Student: The target is endoribonuclease YbeY from the Parcubacteria group.

Target sequence: MTPAYVSFFRRRFPAGLRAQLPRMIQVIPVSSARSQVLNRVYRGRSKATNVLSFRYGKEYGEIIICPEVIRRETHNAGLDARFQTARMVLHGMIHLSGLHHEESQGADGRTLRLEARLLDAARHSQRPRHTRIATPTRA

Starting binder: MTEKEFWSIIGEAREKVNKELKKKGEEPFGFLEFYKYLIKELGLDNPKVIREFKKIFKNAKHYY

Tutor: All structures and binding effects here are computed predictions that only experiments could confirm.

Student: What does the substitution F34E do in the binder's second helix?

Tutor: It causes a large predicted loss. Phe34 has no consistent contact with the target, yet with glutamate there the binder cannot be placed reliably. The ring may support the binder's own core, where a charge would fit poorly. The starting design remains the parent, the one each step builds on.

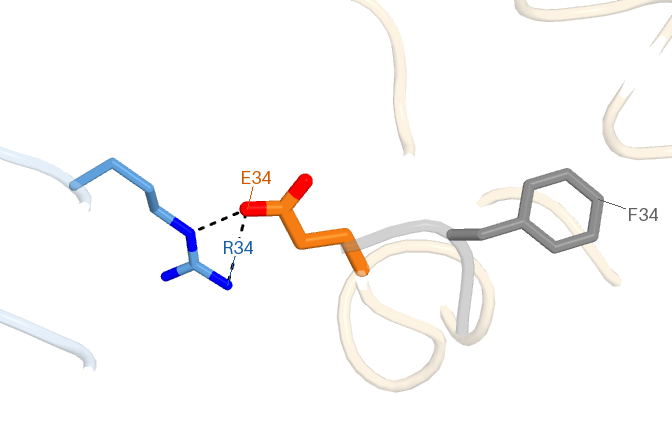
Binder F34E with target Arg34, showing the old side chain in gray, the new one in orange and the target residue in blue. Here and below, any dashes link polar atoms that lie close in one sampled model; a bond that most other predictions lack is treated as absent in the text.

Student: What about A60D, in the loop before the binder's strand?

Tutor: A predicted loss. Aspartate still rests against target Tyr56, and binder Leu32 reaches target Tyr42. But binder His62 loses its hydrogen bond to the Tyr42 backbone, and binder Tyr63 stops packing against target Ser53 and Leu96. The added charge or bulk may unsettle the neighboring strand.

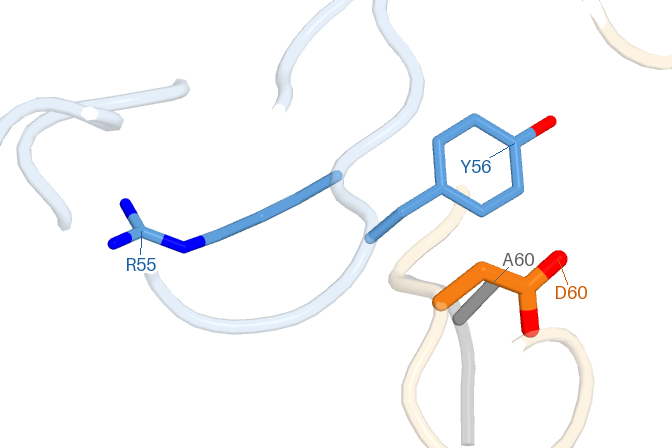
Binder A60D with target Arg55 and Tyr56.

Student: How does R14I fare in the first helix?

Tutor: The prediction is essentially unchanged. Arg14 hydrogen-bonds to target Tyr60 and forms a salt bridge with target Glu62, while isoleucine only grazes them. New contacts, including a backbone hydrogen bond from binder Gly11 to target Gln26, may compensate. The parent keeps arginine.

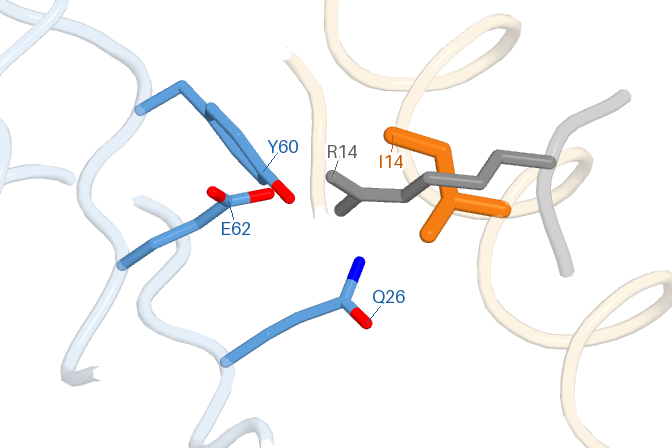
Binder R14I with target Gln26, Tyr60 and Glu62.

Student: And F31S, in the second helix?

Tutor: This step gives a predicted loss. Serine preserves the contact with target Tyr56 and the backbone hydrogen bond to target Glu62, even adding another bond to Glu62. Binder Arg14 loses its salt bridge, but R14I tolerates that, so the missing aromatic bulk seems the likelier cause.

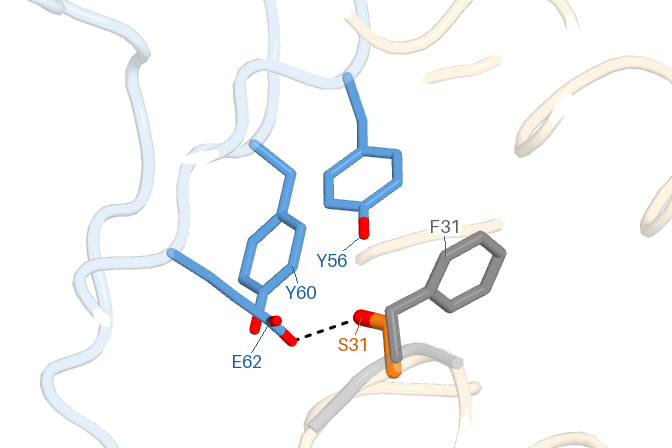
Binder F31S with target Tyr56, Tyr60 and Glu62.

Student: Suppose G30F, in the loop before the second helix, comes with I56Y in the third.

Tutor: Together they bring a predicted loss. Phe30 reaches target Leu38 and Ile64, and the new tyrosine lies against target Tyr56 as isoleucine does. However, binder Trp7 and Pro28 part from target Glu59 and Pro29, respectively, and the binder's end loses a hydrogen bond to target His91. The larger side chains may shift the binder, though neither can be blamed alone.

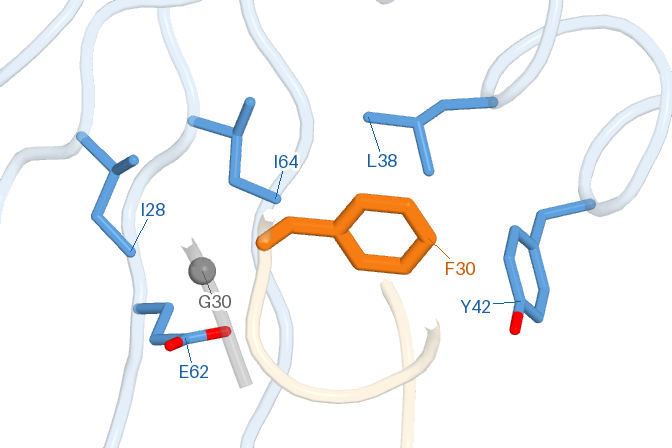
Binder G30F with target Ile28, Leu38, Tyr42, Glu62 and Ile64.

Student: What happens with E33P in the second helix?

Tutor: A loss is predicted. Glu33 lies against target Arg34 and pairs with its positive charge, whereas proline hardly reaches it. Proline also lacks the backbone NH used in helical hydrogen bonds, so both charge and helix geometry could matter.

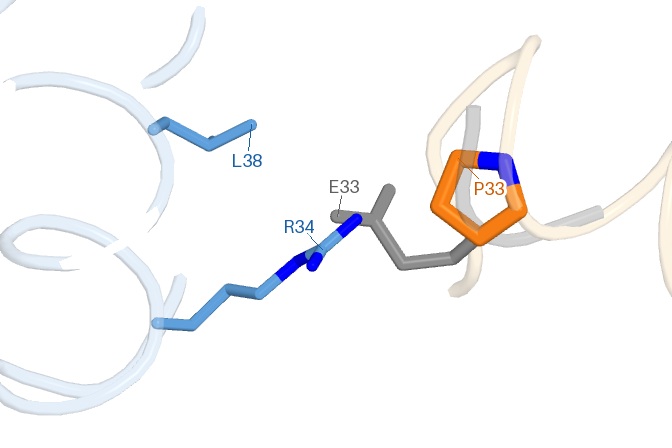
Binder E33P with target Arg34 and Leu38.

Student: What does Y64H do at the binder's C-terminus?

Tutor: It yields a predicted gain and joins the parent. Histidine retains tyrosine's packing against target Arg43 and the backbone hydrogen bonds to target His91 and His95. It also touches and hydrogen-bonds to target Thr49. The smaller ring, with nitrogens able to donate or accept hydrogen bonds, seems to suit this polar site.

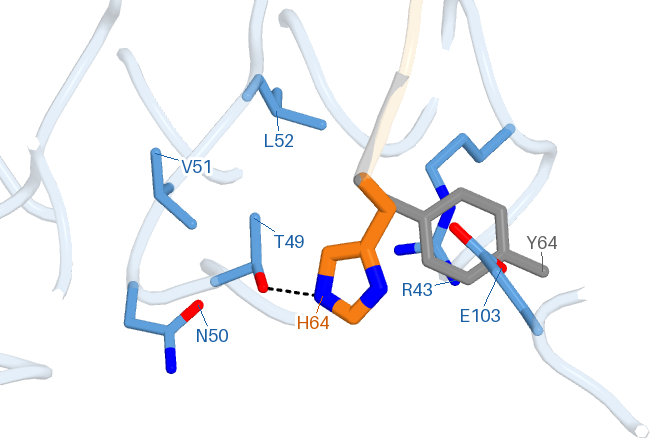
Binder Y64H with target Arg43, Thr49, Asn50, Val51, Leu52 and Glu103.

Student: How about G11N in the first helix?

Tutor: That is a predicted gain, carried forward alongside His64. Glycine has no lasting target contact, while asparagine settles against target Tyr60. Binder Glu15 also gains a hydrogen bond to target Gln26, although binder Arg14 loses its salt bridge to target Glu62. A side chain here plausibly fills unused space.

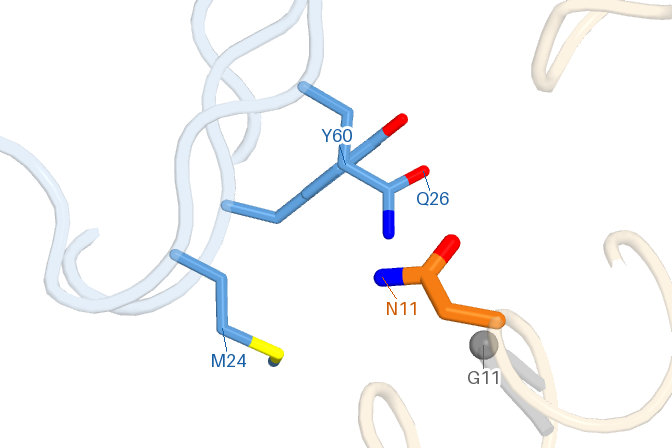
Binder G11N with target Met24, Gln26 and Tyr60.

Student: What does F34E do on this parent?

Tutor: Again the predicted loss is large. Glutamate now touches target Arg34, but binder Lys4 separates from target Glu59, and binder Asn11 from target Tyr60. Those changes in another helix fit the idea that Phe34 supports the fold.

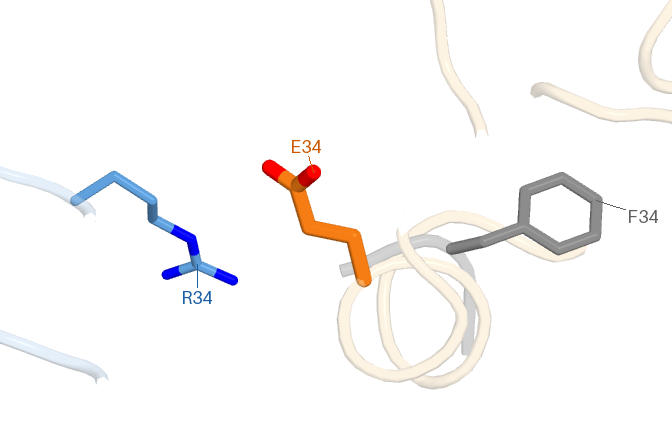
Binder F34E with target Arg34.

Student: And if F34E is combined with H62V in the strand?

Tutor: The pair also gives a large predicted loss. Glu34 forms a salt bridge with target Arg34, and valine keeps histidine's packing against target Tyr42 and Phe54, without its hydrogen bond. Meanwhile, binder Asn11, Glu15 and Glu27 lose contacts with target Tyr60, Gln26 and Ser31, respectively. Since F34E is so costly alone, this says little about valine.

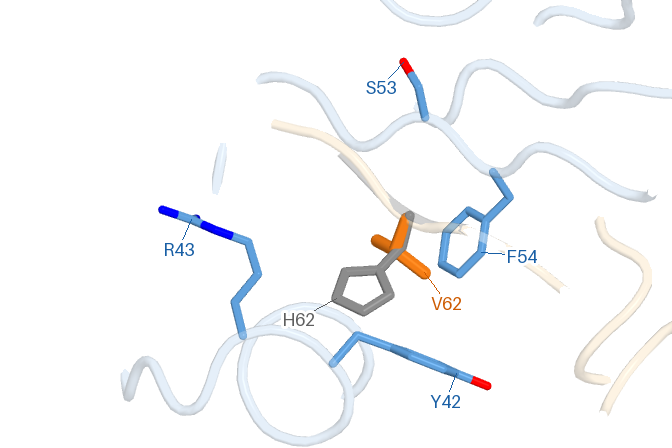
Binder H62V with target Tyr42, Arg43, Ser53 and Phe54.

Student: What about H62Q by itself?

Tutor: It comes out as a predicted loss. Glutamine stays against target Tyr42 and Phe54 but lacks the hydrogen bond to the Tyr42 backbone. Binder Trp7 and Phe57 also lose touch with target Glu59 and Tyr56, respectively. A flexible polar side chain may offer this aromatic patch little in return for the missing bond.

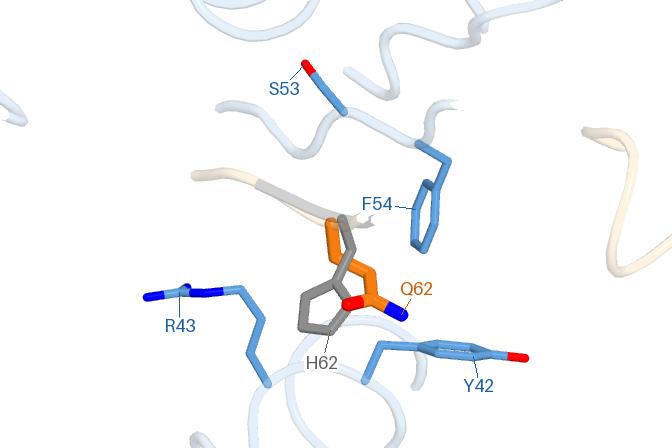
Binder H62Q with target Tyr42, Arg43, Ser53 and Phe54.

Student: How does F29N do, in the loop after the first helix?

Tutor: It produces a large predicted loss. Both side chains merely brush target Ile28, so the contacts do not explain it. Perhaps Phe29 anchors the loop within the binder in a way a small polar residue cannot.

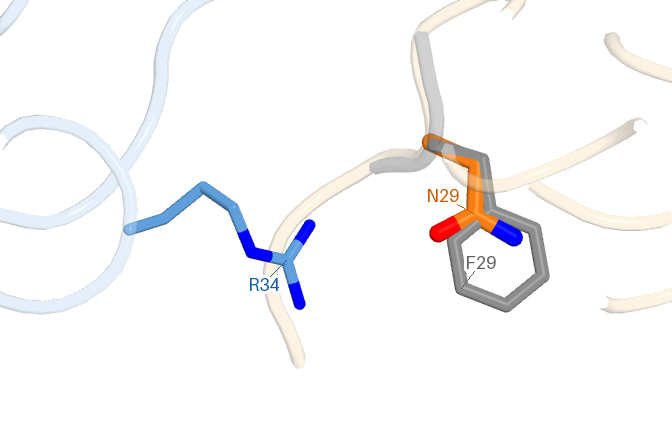
Binder F29N with target Arg34.

Student: What comes of L32F in the second helix together with H62V?

Tutor: A predicted gain, and both enter the parent. Phe32 keeps leucine's contact with target Tyr42 and extends to target Leu38. Val62 gives up histidine's hydrogen bond but meets target Arg43 as well as Tyr42 and Phe54. A larger ring can cover more nonpolar surface, and valine favors strands, so either could help; this step does not separate them.

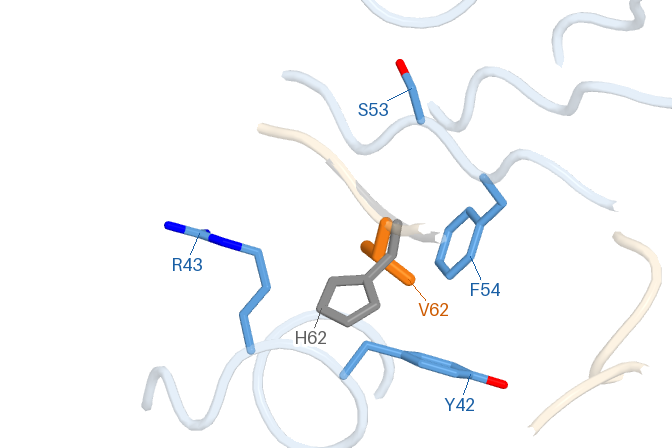
Binder H62V with target Tyr42, Arg43, Ser53 and Phe54.

Student: How does E33P behave in this setting?

Tutor: Here it brings a large predicted loss. The salt bridge to target Arg34 disappears, and proline instead sits against target Leu38, Tyr42 and Phe54. Binder Asn11 leaves target Tyr60, while binder Glu15 and Glu27 lose hydrogen bonds to target Gln26 and Ser31. The binder appears to shift into a less favorable position.

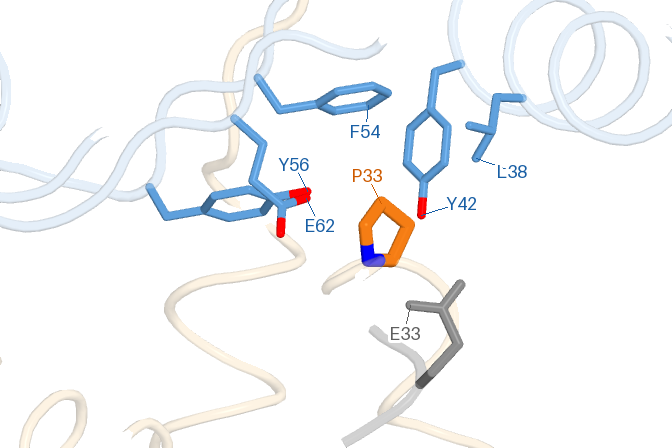
Binder E33P, with the old binder overlaid on the new pose, and target Leu38, Tyr42, Phe54, Tyr56 and Glu62.

Student: And G30L paired with E33P?

Tutor: The result is a large predicted loss. Leucine packs against target Ile28, Val30 and Arg34, where glycine offers little. But Pro33, now against target Tyr42, cannot make the salt bridge, and binder Asn11 and Glu15 again lose their partners. Proline alone could account for this, leaving leucine's effect uncertain.

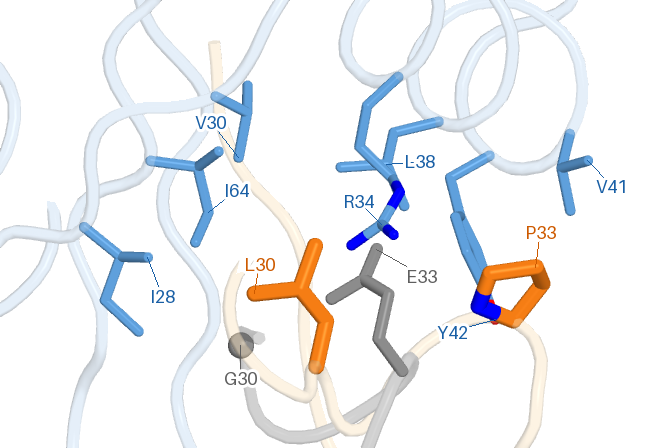
Binder G30L and E33P with target Ile28, Val30, Arg34, Leu38 and Tyr42.

Student: What about F29M with F32N?

Tutor: The prediction stays about level, so the parent stands. Met29, like phenylalanine, only skims target Ile28 and Arg34. Asn32 maintains contact with target Leu38 and Tyr42 and adds hydrogen bonds to target Tyr42 and Tyr56. Methionine may preserve the nonpolar character that F29N removes, while the new bonds may make up for the lost ring at 32. Opposing effects could also be cancelling.

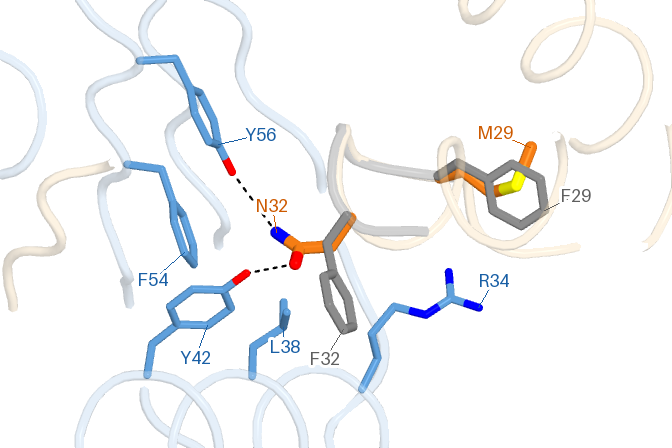
Binder F32N and F29M with target Arg34, Leu38, Tyr42, Phe54 and Tyr56.

Student: Which design is best overall?

Tutor: The one carrying G11N, L32F, H62V and Y64H. It shows a large predicted gain over the start, with a confidently modelled interface.

Final binder: MTEKEFWSIINEAREKVNKELKKKGEEPFGFFEFYKYLIKELGLDNPKVIREFKKIFKNAKVYH

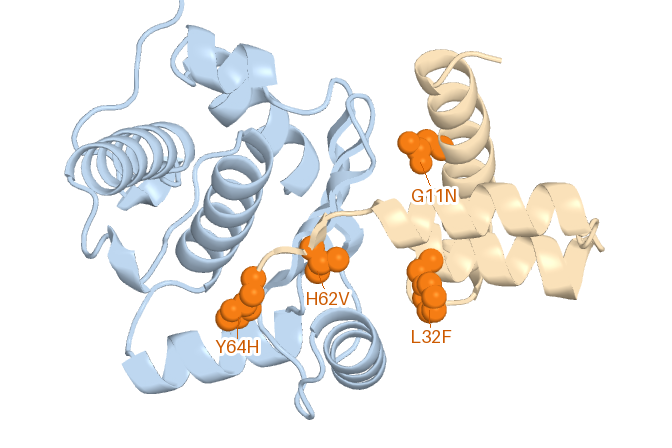
The whole final complex, with the target in pale blue, the binder in pale orange and side chains that differ from the start as orange spheres.

Student: So what does this target want from a binder?

Tutor: The predictions favor a short binder strand whose Lys61 and Tyr63 pair, backbone to backbone, with target Arg55 and Ser53. At its end they prefer histidine to tyrosine at 64, where it hydrogen-bonds to target Thr49. Binder Phe32 and Val62 together supply nonpolar cover around target Tyr42, although a hydrogen-bonding asparagine at 32 is tolerated alongside Met29.

The favored design also sets the aromatic rings of binder Trp7 and Phe31 against target Tyr56, with a small alanine at 60 beside it. Binder Asn11 reaches target Tyr60, and acidic binder Glu27 and Glu33 meet target Arg34. The salt bridge from binder Arg14 appears dispensable.

Within the binder, the predictions favor keeping large nonpolar residues at 29 and 34, probably for the fold. They disfavor asparagine at 29, glutamate at 34, proline at 33, serine at 31, aspartate at 60, glutamine at 62, and aromatic rings added at 30 and 56 together. A new local contact is no assurance of a predicted gain, especially when contacts elsewhere come apart.